How does a binder grip a surface where charged side chains, exposed backbone and a hydrophobic patch lie side by side? Polar groups need partners to replace the water they give up, while nonpolar ones need a matching shape. A nanobody faces this problem on a membrane or secreted protein from Bacteroidota, possibly a single domain of it. All structures here are predicted, and every verdict on binding comes from scoring their interfaces, not from measurement.

Target sequence: MRTLCLLLSFLCAFATIGKAQDNFQGAWKSSHGGVNSVLLITPGYFSITTYQDTSFIDTMGGTWKADGGDDVAVKIEFNTEERNQIGWEGSVPLSYADGKLTTTQSGGQQVEWTRVDNGDAPLAGSWQITGREQNGKMNTITPGARKTIKILTGTRFQWVAINTATGEFFGTGGGTYTFADGVYTEKIDFFSRDNSRVGASLTFKGKVDGNSWDHSGLSSKGEPIHEIWTK

Starting nanobody: QVQLVESGGALVQPGGSLRLSCAASGFTFSDYGMRWYRQAPGKEREWVAYIKYDGSETSYEDSVKGRFTISRDDARNTVYLQMNSLKPEDTAVYYCAKPRSGSLFPGALSWGQGTQVTVSS

Backbone model:
């Protein structure tokens, strides 16, 4: 009787911790001072982007890991607004209650995020290119410090091109997507290097097999692409 | 210790030009992106323009694109807003802003006191 109760107590504790991490994943939105922010959380990676209408303003993101408490461990990989934050590692408060995600700013101000999706979709995750077809031949790419990460939640995407060794930021784009019956369609909400691309839709063929994503079609410039992405 | 001091606001006729300045002190200016906001009477403060910490990227609210230009001079710790082809709807108090140090999430800004721009005949 006492031994069984202790085992149930341990199981409940572990289940509670795991559920808290699952509650963070997905897409979240907030509006402040006439601008919109979107927070994307996938297993181990996150991004935050601020934009208004067709204009990209800033983005930041990196890796995260639950540490078993009210905080999450974070490593910043890119930040277009605060150069001295790139490479920072530390713990930050992140809480979920009543369907809202709450972040705390310096000075103690809290920001509430409204859920956009729960991150439960076949393409959800953080992907890197590991293969690219050129001249009819698929070439293997080993991920490194200079990389493009594609972050997908249940309904949103963002790609980020960075160099984690130098702290350099080359660009980002993001928006909404759908994936059904092997058809991947994205609509651009922000594009850091060319705001004129906002509102464009691009359609690709896709096949997902576990941690592998086969992605093919025409680029925004009409050129053939065939890429393998891995998470 | 962070100070942001806006200047250059004035009364101008429609079609006129102004250059706003924001003198910054109390932080390492070259580490931060800078923003301009404005607040018209009876309205919420709204974003106008952004410049990245190294000046390599800029962005603008749709109604000011092609008329306003944000720039920075790191040697003088100053951000500028060049406003051309001014319209009566540009009448507002203009504020510069920077992210608060150590804020990992958007929305936490330090503000200046503002400078009044009035566009009227």
């Amino acid at each position: 009787m006492r031994t069984l109760c202790l085992l149930l107590s341990f199981l409940c504790a572990f289940a509670t911790i795991g559920k808290a991490q699952d509650n963070f994943q997905g897409a979240w939105k907030s509006s402040h001072g006439g601008v919109n922010s979107v927070l994307l959380i996938t297993p181990g990676y996150f991004s935050i982007t601020t934009y208004q209408d067709t204009s990209f303003i800033d983005t930041m993101g990196g890796t995260w890991k639950a540490d078993g408490g009210d905080d999450v461990a974070v490593k910043i990989e890119f930040n277009t607004e605060e150069r001295n934050q790139i490479g920072w590692e530390g713990s930050v408060p992140l809480s979920y209650a009543d369907g809202k995600l709450t972040t705390t700013q310096s000075g103690g101000q809290q920001v509430e995020w409204t859920r956009v999706d729960n991150g439960d979709a076949p393409l959800a995750g953080s992907w890197q290119i590991t293969g690219r077809e050129q001249n009819g031949k698929m070439n293997t790419i080993t991920p490194g410090a200079r990389k493009t990460i594609k972050i997908l939640t249940g309904t949103r995407f963002q790609w980020v091109a960075i160099n984690t060794a130098t702290g350099e930021f080359f660009g980002t784009g993001g928006g909404t997507y759908t994936f059904a019956d092997g058809v991947y369609t994205e609509k651009i909400d922000f594009f850091s290097r060319d705001n004129s691309r906002v509102g464009a839709s691009l359609t690709f063929k896709g096949k997902v097999d576990g941690n592998s994503w086969d992605h093919s079609g025409l680029s925004s410039k009409g050129e053939p692409i065939h890429e393998i992405w891995t998470k | 210790q962070v100070q942001l001091v806006e200047s250059g606001g004035a009364l101008v006729q429609p079609g006129g030009s102004l250059r706003l300045s924001c003198a910054a002190s109390g932080f390492t200016f070259s580490d931060y992106g800078m923003r301009w906001y404005r607040q018209a009477p009876g309205k919420e403060r709204e974003w106008v323009a952004y410049i990245k910490y190294d000046g390599s990227e800029t962005s603008y609210e749709d109604s000011v694109k092609g008329r306003f230009t944000i720039s920075r001079d790191d040697a003088r710790n100053t951000v500028y807003l060049q406003m051309n082809s001014l319209k009566p709807e540009d009448t507002a108090v203009y504020y510069c802003a920077k992210p608060r140090s150590g804020s990992l999430f958007p929305g936490a800004l330090s503000w200046g006191q503002g400078t009044q721009v009035t566009v009227s005949s």

Numbering runs sequentially along each chain, with no antibody scheme. Each candidate is built on the baseline, the best design so far, and compared with it.

What happens when the binder's CDR1 receives the swap D31N?

The candidate is a far poorer predicted binder, so the starting design remains the baseline. Binder Asp31 makes a salt bridge and a backbone-to-backbone hydrogen bond with target Arg83, and rests against target Asn84. Asparagine keeps the size but removes the charge, which may weaken this anchor, although the candidate has no reliable pose to inspect.

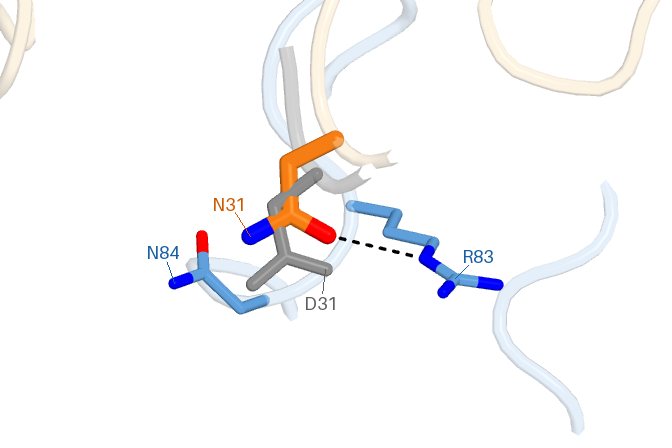
D31N beside target Arg83 and Asn84, with the old side chain in gray, the new one in orange and target residues in blue. The close-ups each come from a single predicted structure, whose polar contacts are dashed; only those that persist from model to model count as bonds in the text.

How does L104F, in CDR3, fare?

The modelled interface deteriorates, and the swap is dropped. Binder Leu104 sits in a hydrophobic patch formed by target Ile76, Trp88 and Val92. Phenylalanine keeps these partners and adds target Phe46, Met60 and Val74, but binder Asp31 loses touch with target Asn84. The larger ring may shift how the nanobody sits, offsetting its extra packing.

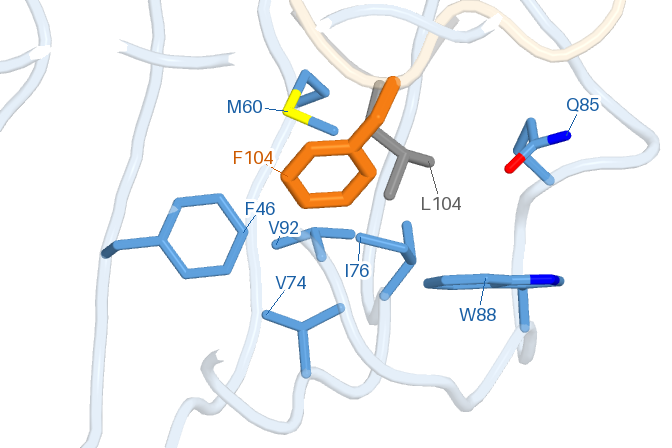
L104F among target Phe46, Met60, Val74, Ile76, Trp88 and Val92.

What comes of combining D31N with E57Y in CDR2?

A large predicted gain results, and both swaps enter the baseline. Binder Asn31 lacks the salt bridge but retains the backbone bond to target Arg83 and the contact with target Asn84. Where binder Glu57 only grazes target Phe56, tyrosine lies against that residue and hydrogen-bonds to its backbone. Elsewhere, target Glu82 gains a bond to the backbone of binder Gly102 and loses contact with binder Pro99. Since D31N alone is a predicted loss, the gain points to Tyr57, probably because it offers both a nonpolar face and a hydrogen-bonding hydroxyl.

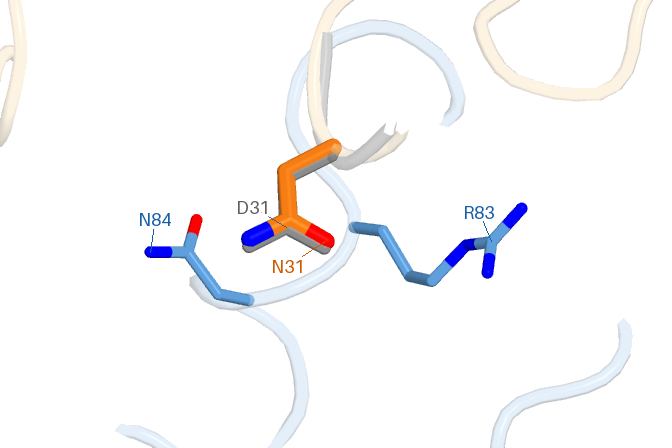
D31N with target Arg83 and Asn84.

What if N31Y is paired with S101R in CDR3?

This candidate is far inferior by the score and is set aside. In the baseline, binder Asn31 lies along target Arg83 and Asn84, and the backbone of binder Ser101 bonds to target Ser106. Both replacements are much bulkier and might disturb these close approaches, but the pose is too uncertain to show it.

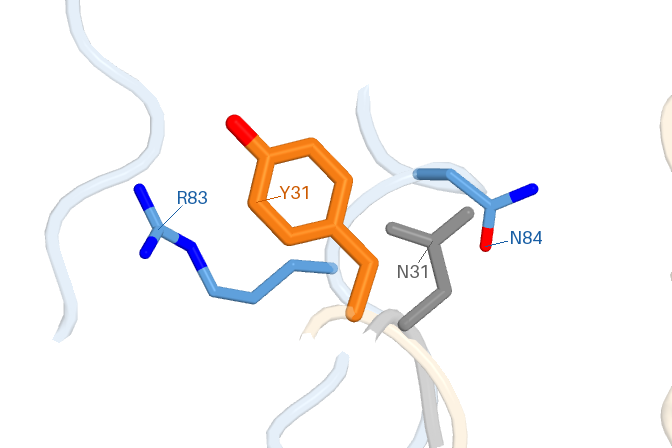
N31Y near target Arg83 and Asn84.

Does G102R, in CDR3, change the prediction?

It is predicted to weaken binding greatly, so glycine stays. Binder Gly102 bonds through its backbone to target Glu82. Arginine could in principle pair with that acid, yet no dependable pose emerges. The loop may need glycine's small size or unusual backbone freedom.

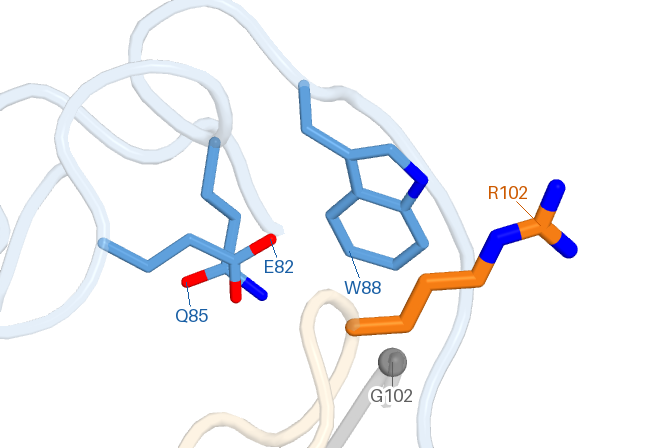
G102R with target Glu82, Gln85 and Trp88.

How do Y32K in CDR1 and R100Q in CDR3 work out together?

They yield a poorer predicted binder and are not kept. Binder Tyr32 both leans on and hydrogen-bonds to target Glu82, whereas lysine offers a salt bridge instead. Binder position 100 only skims the target as either residue. Binder Gly102 loses its bond to Glu82 and binder Pro106 leaves target Ser37, though binder Pro99 regains Glu82. A charge pair may not repay the lost ring, but the two swaps cannot be separated.

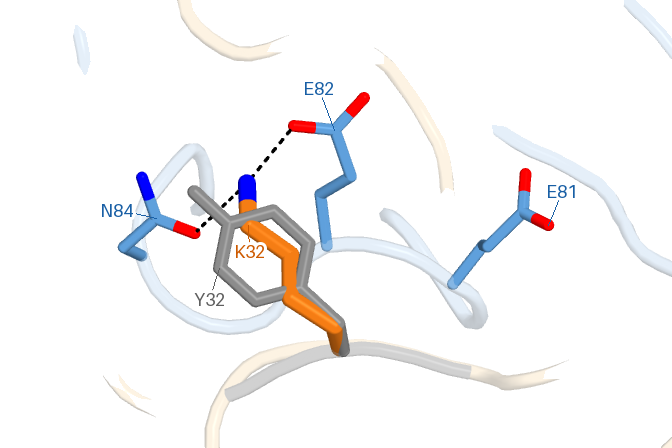
Y32K beside target Glu81, Glu82 and Asn84.

What is the effect of D54Y in CDR2 with A108N in CDR3?

The predicted loss is large, and the baseline stands. Binder Asp54 hardly reaches target Arg83, while binder Ala108 sits against target Gln105. Either larger replacement could crowd its surroundings, but without a trustworthy pose the cause stays open.

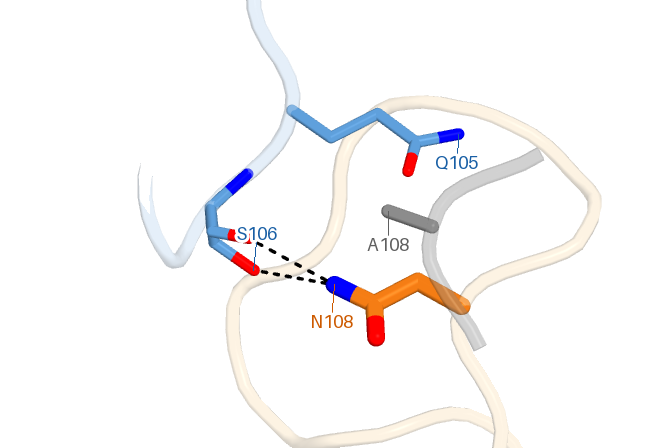
A108N next to target Gln105 and Ser106.

Where do Y50L in CDR2 and P99I in CDR3 lead?

The score is essentially unchanged, and neither is adopted. Leucine at binder position 50 keeps tyrosine's contact with target Ile57 and adds target Glu81, but gives up the hydrogen bond to the backbone of target Thr80. Binder Ile99 meets Glu81 just as proline does. Binder Phe105 gains target Phe46 and Val74 and a backbone bond to target Thr103, while binder Ser101 and Pro106 lose contacts. These changes appear to cancel.

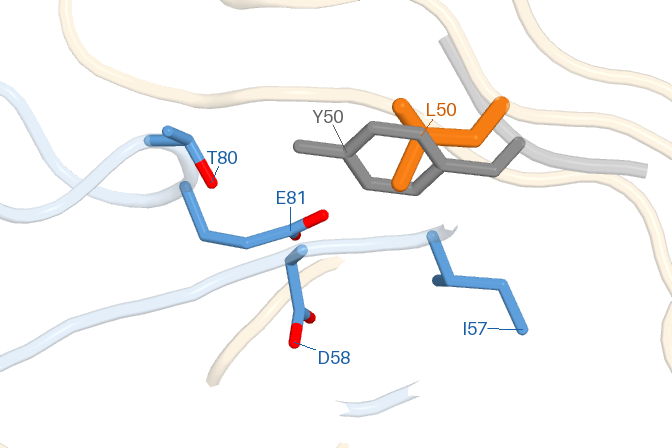
Y50L with target Ile57, Asp58, Thr80 and Glu81.

What about Y57L together with P106E in CDR3?

The modelled interface deteriorates sharply, so both are discarded. Binder Leu57 still touches target Phe56 but has no hydroxyl to bond to its backbone. Binder Pro106 nestles against target Ser37 and Ile48, which glutamate merely brushes. The missing hydrogen bond, a looser loop and a charge near nonpolar side chains could all contribute.

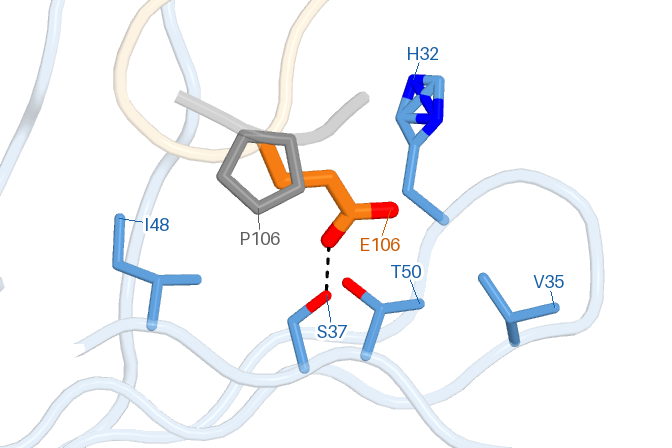
P106E among target His32, Val35, Ser37, Ile48 and Thr50.

How does the design respond to N31H plus S59I in CDR2?

It becomes a much poorer predicted binder, leaving the baseline as it is. Binder Ser59 hydrogen-bonds to the backbone of target Phe56, which an isoleucine side chain cannot do. Histidine may also fit less well than binder Asn31 beside target Arg83 and Asn84. Both ideas are conjecture, since the nanobody cannot be placed with confidence.

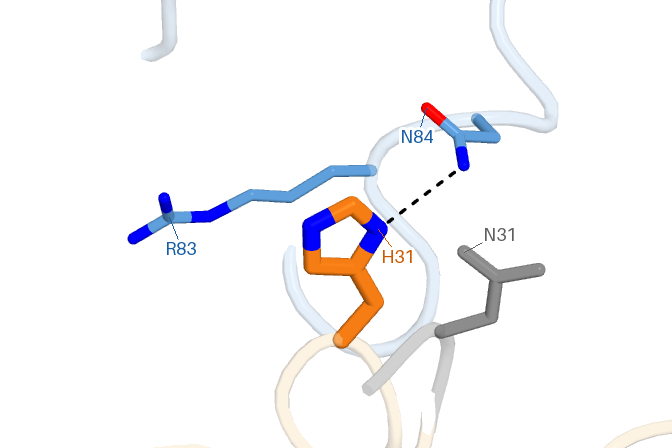
N31H alongside target Arg83 and Asn84.

What follows from Y57N and P106W?

The pair is predicted to weaken binding severely and is not carried forward. Asparagine removes the binder ring that lies on target Phe56, and tryptophan puts a bulky group where compact proline meets target Ser37 and Ile48. Either could be responsible, as the modelled arrangement is unreliable.

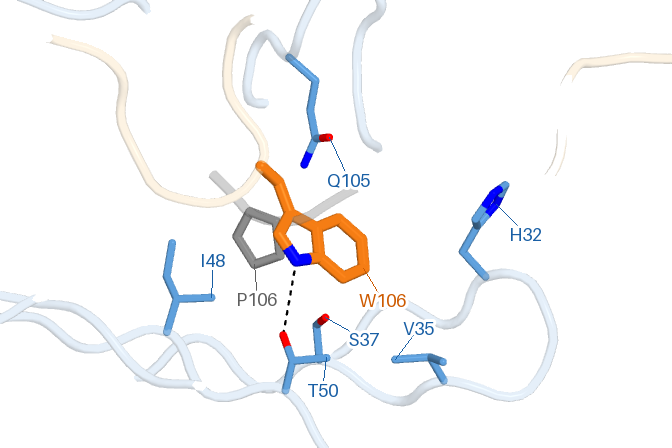
P106W with target His32, Val35, Ser37, Ile48, Thr50 and Gln105.

What does L109F do in CDR3?

The modelled interface improves, and Phe109 joins the baseline. Both leucine and phenylalanine make only glancing contact with target Glu81, so the contacts do not explain the gain. The ring might help support the binder's own loop.

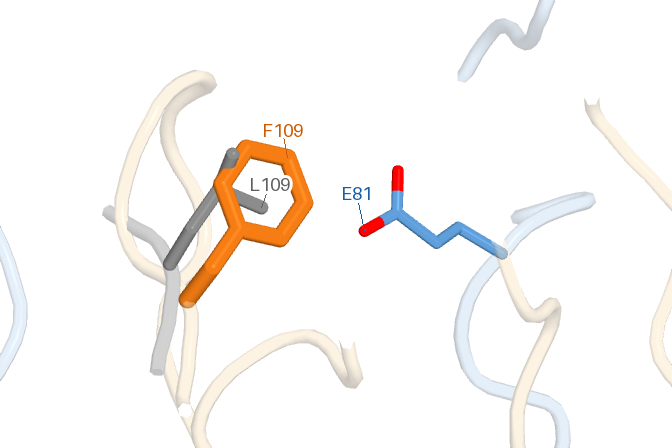
L109F near target Glu81.

How does S103I, also in CDR3, compare?

It is about level by the score, and serine stays. Binder Ser103 scarcely meets the target, whereas isoleucine reaches target Ile76, Trp88 and Val92. Binder Leu104 trades Trp88 for target Phe46, and binder Tyr37 gains a bond to the backbone of target Gly33. However, binder Tyr32 and Gly102 lose their hydrogen bonds to target Glu82, so the new packing seems to come at a polar cost.

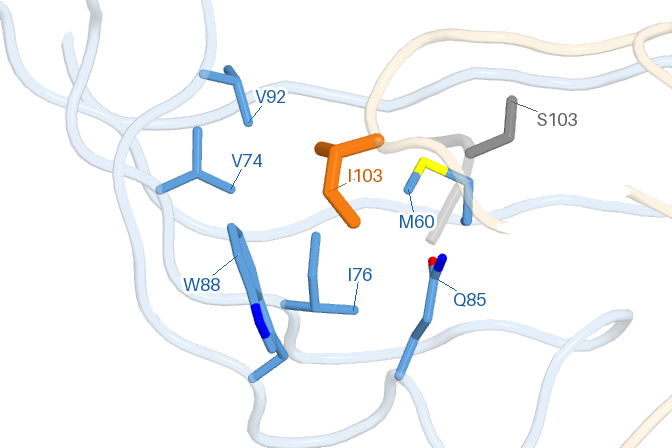
S103I, with the old binder laid onto the new pose, near target Met60, Ile76, Trp88 and Val92.

What does L104F do on the present baseline?

It brings no appreciable predicted gain or loss, and leucine is retained. Binder Leu104 now contacts target Met60, Ile76 and Trp88. Phenylalanine adds target Gln85 and Val92, but binder Tyr37 parts from target Gly33, and binder Pro106 from target Ile48. On both baselines, then, the ring's extra packing comes with losses elsewhere, and the balance apparently depends on context.

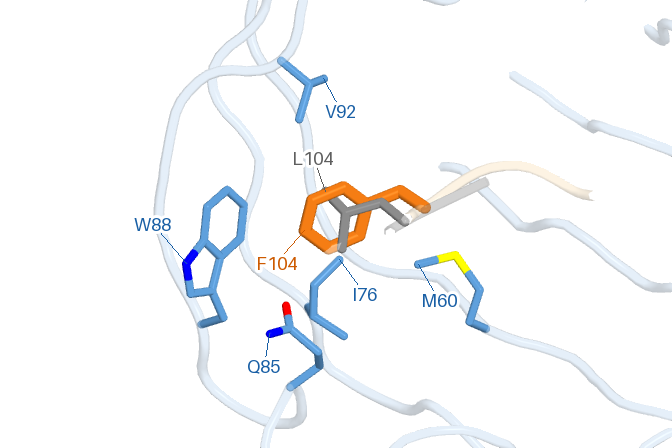
L104F among target Met60, Ile76, Gln85, Trp88 and Val92.

The best design overall carries D31N, E57Y and L109F. It is a far better predicted binder than the start, with a confidently modelled interface.

Final sequence: QVQLVESGGALVQPGGSLRLSCAASGFTFSNYGMRWYRQAPGKEREWVAYIKYDGSYTSYEDSVKGRFTISRDDARNTVYLQMNSLKPEDTAVYYCAKPRSGSLFPGAFSWGQGTQVTVSS

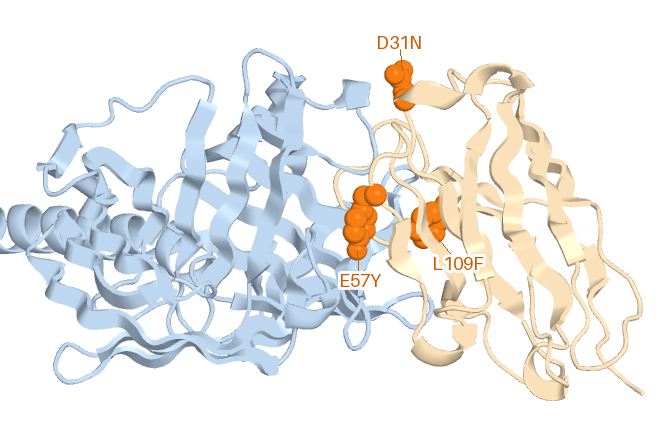
The final complex, with the target in pale blue, the binder in pale orange and the side chains changed by D31N, E57Y and L109F as orange spheres.

For this target, the predictions favor a binder that combines packing with hydrogen bonds to exposed backbone. Binder Tyr57 and Ser59 offer hydroxyls to target Phe56, while framework Trp47 covers target Val35 and Ile57. The target stretch from Thr80 to Asn84 is held by the backbones of binder Asn31, Gly33 and Gly102 and the rings of binder Tyr32 and Tyr53. Binder Arg35 supplies a positive charge for target Asp58 and Glu81. In CDR3, nonpolar Leu104, Phe105 and Pro106 cover the hydrophobic surface, and phenylalanine is preferred at 109 for reasons unclear.

The predictions disfavor arginine at binder position 102, and asparagine at 31 without Tyr57. Paired swaps suggest, less firmly, avoiding bulk at 31, charge or bulk at 106, and the loss of Tyr32, Tyr57 or Ser59. Extra hydrophobic bulk at 103 or 104 adds contacts but no predicted benefit.